Engineer: The target is a NIPSNAP family protein from Phenylobacterium sp.: MIYELRIYEPVEGRTEALRDRLLNRAMPMMPDHRIEVVAAFTPTPDDGRVVYLCRFEDEDARAAAWAAFAADPRWKSLREETEVDGPLIKTMASTLMRSALSGADKF

The starting binder is a nanobody: EVQLQASGGGFVQPGGSLRLSCAASGYSKNLYLIGWFRQAPGKEREFVSAISLRGGGSTYYADSVKGRFTISRDNSKNTVYLQMNSLRAEDTATYYCAPINANFDADSDLYEKYWGQGTQVTVSS

Folding the sequences together gives this model.
């Protein structure tokens, strides 16, 4: 098992649009492409970022899953629709991780 | 840089079979998988299948082709194959093979400039 922590920083003034696109529209498509989202978060105090944790069998499964999602026509259409006035994401960080627990993860 | 060339398309009746080939040349340390994608006329490209070039060669399939298509590779020939069985009219498309890198990011555009020319598959009664 490998985990991926993804952190999106929104373009100024686009926090709500970014979070709505990610949480309510893009994430429902992710299971179709074997992307398991185990949790999603907003920071406290709230600085506009959105954070989510994905889980994959391994790094190859991750790369295949994101390639399949990127090729989904629904995602391409959604990105174009929501970015007519420019991008929503200012920066994105991705960290691949393995469980550090000595047993099964609690997710 | 890796270069990928798809071949083996053709005309086939529904229920028929075809085998596509993806010949690889060159080298990239970041290349994790080779994927097959397809694009029907007037539609966006979609994922079909992928095979890992690492370890035991794990395979991945879109739900629409699972059980009908089989991806494989021959390391001695640097070639990936897509065996397509039980073909249907909705499988009609141009098929492309493309690199899938370690750092692939779904928030980016597809790497269309790296996909080369495709091979046409036409399934018609």
């Amino acid at each position: 098992m490998i985990y991926e922590l993804r952190i999106y920083e929104p373009v100024e003034g686009r926090t709500e649009a970014l979070r709505d696109r990610l949480l309510n529209r893009a994430m429902p498509m992710m299971p179709d492409h074997r992307i398991e989202v185990v949790a999603a978060f907003t920071p406290t105090p709230d600085d506009g970022r959105v954070v989510y944790l994905c889980r994959f069998e391994d790094e190859d499964a991750r790369a295949a899953a994101w390639a399949a999602f990127a090729a989904d026509p629904r995602w391409k259409s959604l990105r174009e629709e929501t970015e007519v006035d420019g991008p929503l994401i200012k920066t994105m960080a991705s960290t691949l991780m393995r469980s550090a627990l000595s047993g099964a993860d609690k997710f | 840089e890796v270069q990928l060339q798809a071949s083996g398309g053709g005309f086939v009746q529904p229920g028929g079979s075809l085998r596509l080939s993806c010949a690889a040349s060159g080298y990239s340390k970041n290349l994790y998988l080779i994927g097959w994608f397809r694009q029907a006329p007037g539609k966006e490209r979609e994922f079909v299948s992928a095979i890992s070039l690492r370890g035991g060669g794990s395979t991945y399939y879109a739900d629409s082709v699972k059980g009908r298509f089989t991806i494989s590779r021959d390391n001695s020939k640097n070639t990936v194959y897509l065996q397509m069985n039980s073909l249907r009219a909705e499988d009609t498309a141009t098929y492309y093979c493309a690199p899938i890198n370690a750092n692939f990011d779904a928030d980016s555009d597809l790497y269309e400039k790296y996909w080369g020319q495709g091979t046409q598959v036409t399934v018609s009664s």

Where does it sit?

Analyst: Mainly along the target's helices from Glu59 to Arg79, an alanine-rich surface with an acidic end, beside strand residues Arg6 and Tyr8. The nanobody's three CDR loops and its framework all make contact. Numbering is sequential along each chain, with no antibody scheme. All structures and outcomes here are computed and would need confirming by experiment.

Engineer: Take Asp105Ile/Leu110Arg, in CDR3. Asp105 forms a salt bridge with target Arg6, and Leu110 rests on target Ala70 and Ala71. Is predicted binding stronger or weaker?

Analyst: Much weaker, so the starting design stays. Ile105 lies against target Arg62 and Trp66, while Arg110 finds no lasting partner. Losing both a charge pair and nonpolar cover probably hurts.

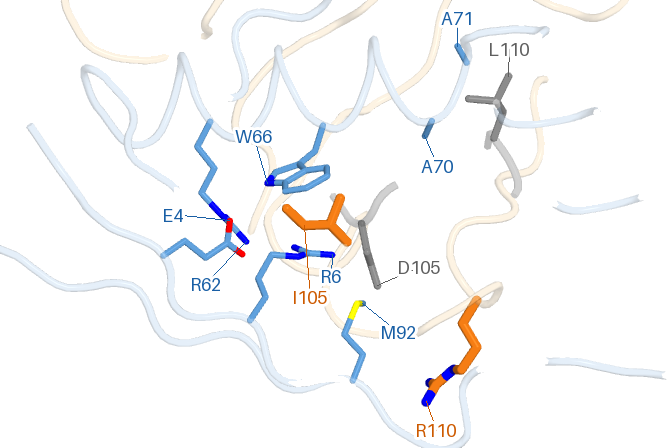
Asp105Ile/Leu110Arg near target Arg6, Trp66 and Ala70, with old side chains gray, new ones orange and target residues blue. Throughout, dashed lines are the polar contacts of just the one model drawn; the description keeps to bonds found in a majority of the models.

Engineer: In Ala102Leu/Asp105Tyr/Ser108Tyr, Asp105 changes along with residues making backbone hydrogen bonds to target Arg62 and Arg79. Is this modelled as a stronger binder than the start, or a weaker one?

Analyst: A weaker one. Leu102 adds packing on target Glu59 and Ala63, and Tyr105 meets target Met92, but Tyr108 only grazes Arg79. The new packing may not repay the lost polar contacts.

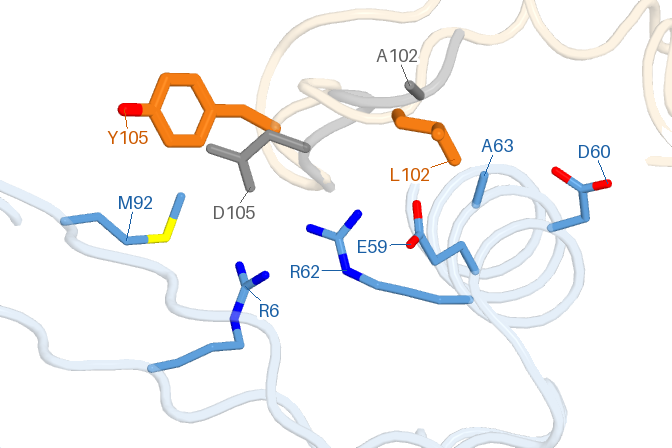
Ala102Leu/Asp105Tyr near target Arg6, Glu59, Ala63 and Met92.

Engineer: Arg54Gln/Asp109Gln replaces a CDR2 salt bridge to target Asp60 and a CDR3 residue that brushes target Arg79. True or false: predicted binding falls below the start's?

Analyst: True, far below. The mutant cannot be placed reliably on the target, so blaming the salt bridge would be a guess.

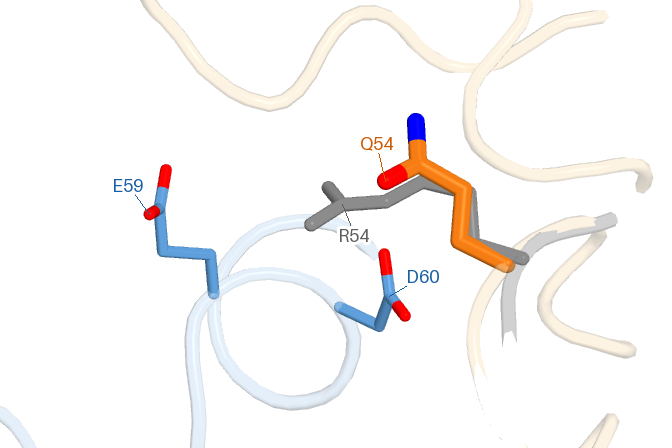
Arg54Gln laid onto the earlier design's pose, beside target Glu59 and Asp60.

Engineer: What about Tyr32Phe/Ile100Thr/Ser108Met? Tyr32 in CDR1 hydrogen-bonds to target Glu59, Ile100 covers target Ala63 and Ala67, and Ser108 has its backbone bond to target Arg79. Stronger or weaker in the prediction?

Analyst: Much weaker, with no dependable binding geometry. Phenylalanine lacks the hydroxyl and threonine offers less nonpolar surface, but the substitutions' effects cannot be separated.

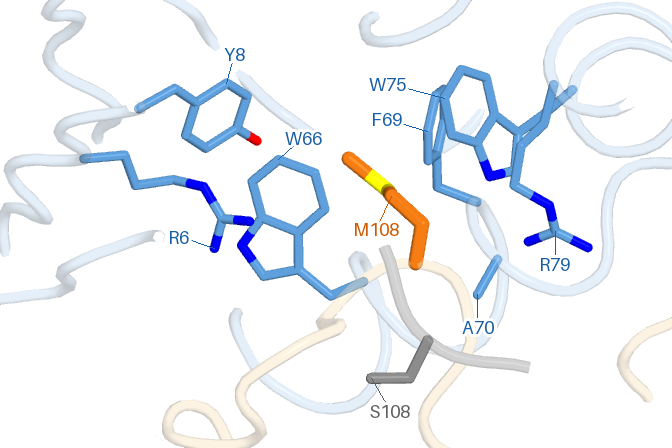
Ser108Met near target Trp66, Trp75 and Arg79.

Engineer: Tyr32Arg/Leu33Ala/Asp107Phe changes Tyr32 again. Leu33 touches target Asp60 and Ala63, while Asp107 bonds with target Arg6, Tyr8 and Arg79. Should we expect a stronger binder or a weaker one?

Analyst: A far weaker one, so the start remains the best design so far. The mutant's placement is uncertain, though phenylalanine could not supply aspartate's salt bridge to target Arg6, which may contribute.

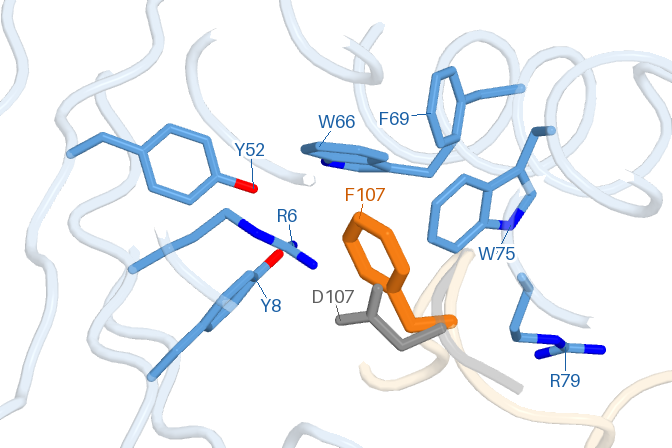
Asp107Phe near target Arg6, Tyr8 and Arg79.

Engineer: Consider Tyr32Arg/Ala106Pro. Tyr32 lies on target Glu59 and Asp60, and Ala106 on target Trp66 and Ala70. True or false: it is predicted to bind less well than the start?

Analyst: False; it is predicted to bind better, and both substitutions carry forward. Arg32 forms salt bridges with Glu59 and Asp60, while binder Arg54 lets go of Asp60. Pro106 sits against target Arg6 and Trp66. A positive charge suits that acidic patch, and proline may stiffen CDR3, but neither can take sole credit.

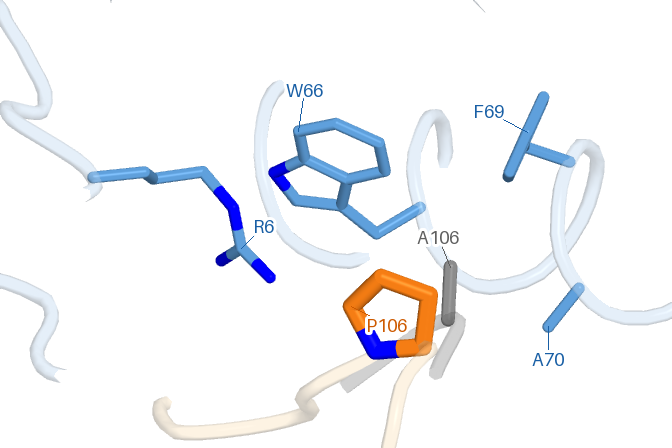
Ala106Pro among target Arg6, Trp66, Phe69 and Ala70.

Engineer: On that design comes Ser58Asn/Phe104Val/Asp105Thr. Ser58 has no stable partner, Phe104 covers target Trp66, Ala67 and Ala70, and Asp105 pairs with target Arg6. Is computed binding stronger or weaker?

Analyst: Stronger, making this the best design so far. Val104 fits against target Ala63, Trp66 and Ala67, while Asn58 and Thr105 make only glancing contact. Binder Leu33 gains packing on target Ala63 and Ala64. Perhaps the smaller valine lets the loops settle closer, offsetting the salt bridges to Arg6 lost at binder positions 105 and 107.

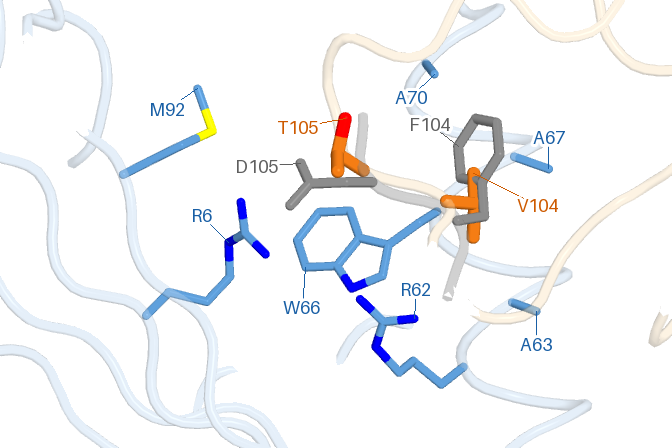
Phe104Val/Asp105Thr near target Arg6, Ala63, Trp66 and Ala67.

Engineer: Arg32Asp/Ile100Phe/Pro106Ala alters the residues on the target's acidic pair, its Ala63 and Ala67, and its Trp66 and Phe69, respectively. A stronger predicted binder than the best design so far, or a weaker one?

Analyst: A much weaker one. No trustworthy structure emerges to explain it, though Asp32 would plausibly be repelled by target Glu59 and Asp60.

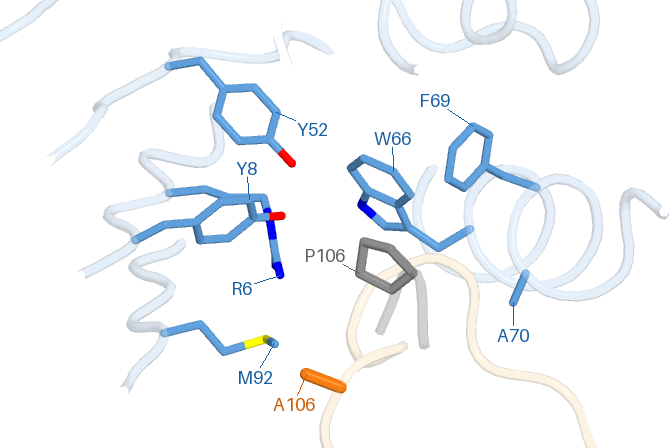
Pro106Ala laid onto the earlier design's pose, near target Arg6, Trp66 and Phe69.

Engineer: For Arg54Tyr/Pro106Phe/Ser108Phe, Pro106 contacts target Arg6, Trp66 and Phe69, while Arg54 and Ser108 only skim the target. True or false: modelled binding drops?

Analyst: True, sharply. Phe106 reaches target Tyr8 as well and Phe108 meets target Ala67, while Tyr54 stays marginal. However, position 106 loses its backbone hydrogen bond to target Trp75, so the bulk may displace the loop.

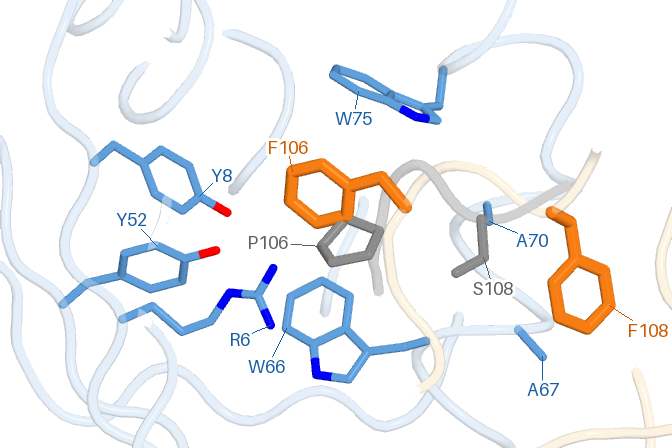
Pro106Phe/Ser108Phe near target Tyr8, Trp66, Ala67 and Trp75.

Engineer: And Val104Asn/Pro106Tyr? Both old residues lean on target Trp66, with Val104 also covering target Ala63 and Ala67. Is expected binding stronger or weaker?

Analyst: Much weaker. Asn104 keeps the backbone bond to target Arg62 but loses the packing, and Tyr106 touches only target Met92. Giving up the nonpolar fit around Trp66 is the likely cost.

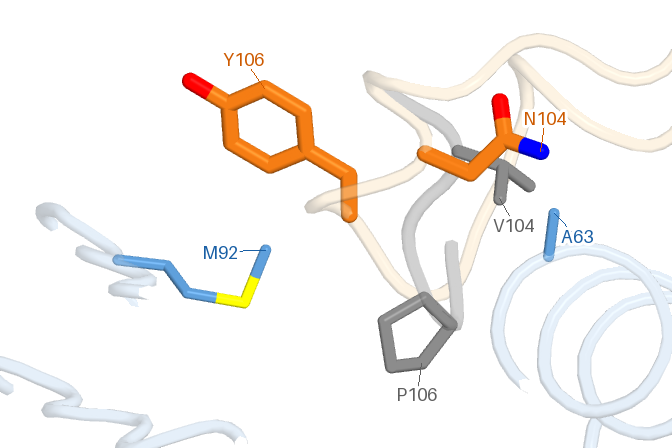
Val104Asn/Pro106Tyr near target Ala63 and Met92, with the old binder laid onto the new pose.

Engineer: Arg54Ser/Pro106Leu/Ser108Asn replaces that same proline, plus residues faintly touching target Asp60 and Ala70. Does the prediction give a stronger binder or a weaker one?

Analyst: A weaker one. Leu106 contacts target Tyr8, Trp66, Phe69 and Met92, Asn108 hydrogen-bonds to target Arg79, and Ser54 remains peripheral. Yet binder Val104 loses its hold on target Arg62 and Ala67, suggesting that fitting leucine disturbs the nearby loop.

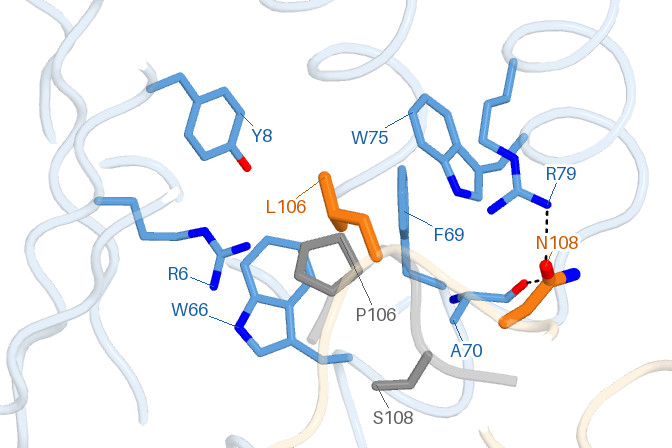
Pro106Leu/Ser108Asn near target Tyr8, Trp66, Phe69 and Arg79.

Engineer: With Asn58Asp/Ala102Tyr/Val104Asp, the old Asn58 brushes target Asp58, Ala102 bonds to target Arg62, and Val104 covers the helix. True or false: it is predicted to trail the best design so far?

Analyst: True, by a wide margin. Tyr102 gains contact with target Glu59 and Leu96, but Asp104 disengages, and binder Asp58 sits near the target's own Asp58. Repulsion there and a charge facing nonpolar surface could both hurt.

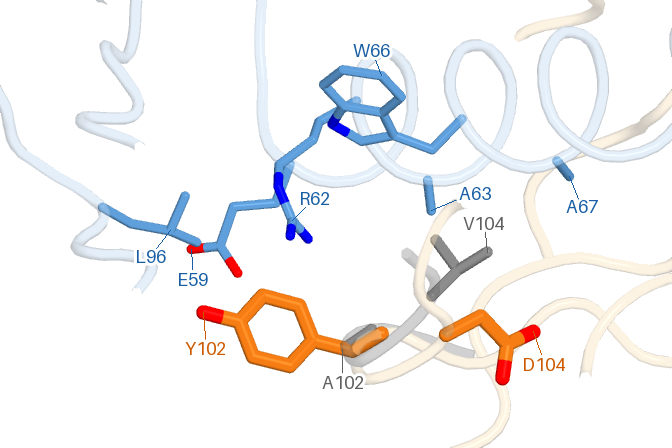
Ala102Tyr/Val104Asp near target Glu59, Ala63, Trp66 and Leu96.

Engineer: How about Ser108Asp/Leu110Gln/Glu112Phe? Ser108 skims target Ala70, and neither Leu110 nor Glu112 now has a consistent partner. Stronger or weaker, as computed?

Analyst: Stronger, and all three carry forward. Phe112 covers target Ala70 and Ala71, Asp108 just reaches target Arg79, and Gln110 stays free. Binder Thr105 also gains a hydrogen bond to target Arg6. A ring over exposed alanines is a plausible benefit, though it is not tested alone.

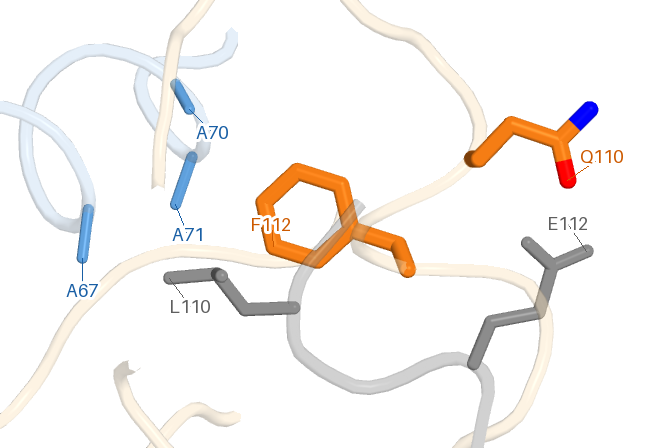
Leu110Gln/Glu112Phe near target Ala67, Ala70 and Ala71.

Engineer: Then Leu33Phe/Thr105Val/Pro106Tyr. Leu33 rests on target Asp60, Ala63 and Ala64, Thr105 bonds to Arg6, and Pro106 nestles among target Trp66, Phe69, Ala70 and Trp75. A stronger modelled binder, or a weaker one?

Analyst: A far weaker one, without a credible docked arrangement. The rings may crowd the interface, and valine lacks threonine's hydroxyl, but there are no contacts to confirm either idea.

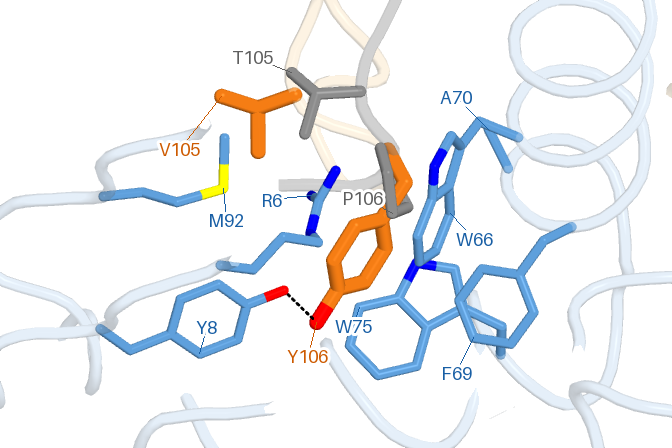
Thr105Val/Pro106Tyr near target Arg6, Trp66, Trp75 and Met92.

Engineer: Thr105Leu/Asp108Ser/Phe112Ile changes the residues at target Arg6, near target Arg79, and over target Ala70 and Ala71. True or false: expected binding declines?

Analyst: True, greatly. Leu105 and Ser108 hardly reach the target, Ile112 makes no lasting contact, and binder Pro106 loses packing on target Ala70 and Trp75. Gains elsewhere, including a salt bridge from binder Asp63 to target Arg34, apparently cannot compensate.

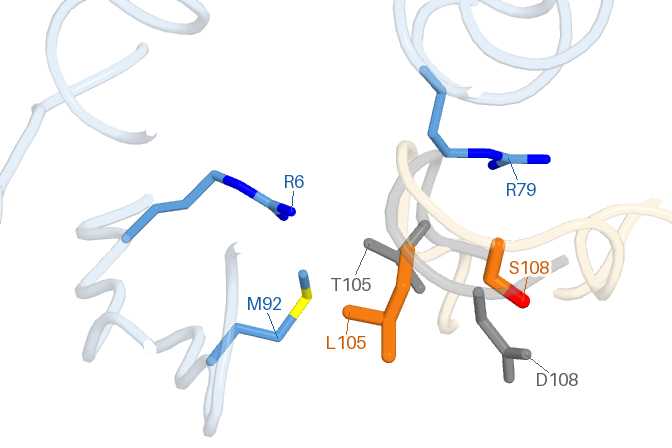
Thr105Leu/Asp108Ser near target Arg6, Arg79 and Met92.

Engineer: In Arg32Lys/Ser52Gly/Val104Ala, the old Arg32 pairs with target Glu59 and Asp60, Ser52 hydrogen-bonds to Asp60, and Val104 covers target Ala63, Trp66 and Ala67. Is predicted binding stronger or weaker?

Analyst: Much weaker. Lys32 keeps the charge but loses the salt bridges, Gly52 scarcely meets Asp60, and Ala104 falls out of contact. Binder Asp107 also releases target Arg6 and Tyr8. The smaller side chains probably cannot span the same gaps.

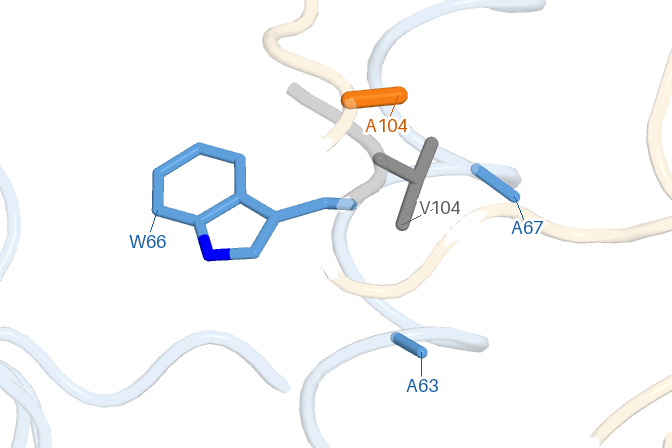
Val104Ala near target Ala63, Trp66 and Ala67.

Engineer: Which design comes out best overall?

Analyst: The one carrying Tyr32Arg/Ser58Asn/Phe104Val/Asp105Thr/Ala106Pro/Ser108Asp/Leu110Gln/Glu112Phe. It is predicted to bind far better than the start, with a confidently modelled interface. Its sequence is: EVQLQASGGGFVQPGGSLRLSCAASGYSKNLRLIGWFRQAPGKEREFVSAISLRGGGNTYYADSVKGRFTISRDNSKNTVYLQMNSLRAEDTATYYCAPINANVTPDDDQYFKYWGQGTQVTVSS

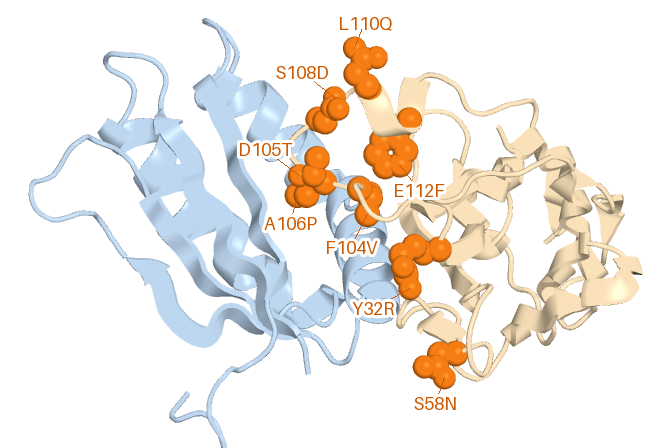
The whole final complex, with the target pale blue, the binder pale orange and side chains that differ from the start as orange spheres.

Engineer: So what does this target want from a binder?

Analyst: Every mutant combines substitutions, so individual preferences are inferences. At the target's acidic Glu59 and Asp60, the predictions favor binder Arg32, supported by a hydrogen bond from Ser52. Along the target's alanine-rich helix, they favor nonpolar cover from binder Leu33, Ile100, Val104 and Phe112, alongside framework Phe37 and Phe47. Compact Pro106 suits the target's aromatic cluster of Trp66, Phe69 and Trp75. Beside it, small polar Thr105 and acidic Asp107 engage target Arg6, with Asp107 also bonding to target Tyr8.

The predictions argue against acidic residues facing the target's acidic patch, large side chains at binder position 106, polar or very small ones at 104, and purely hydrophobic ones at 105. They favor a close fit over added bulk, since several mutants gain packing locally while losing contacts elsewhere.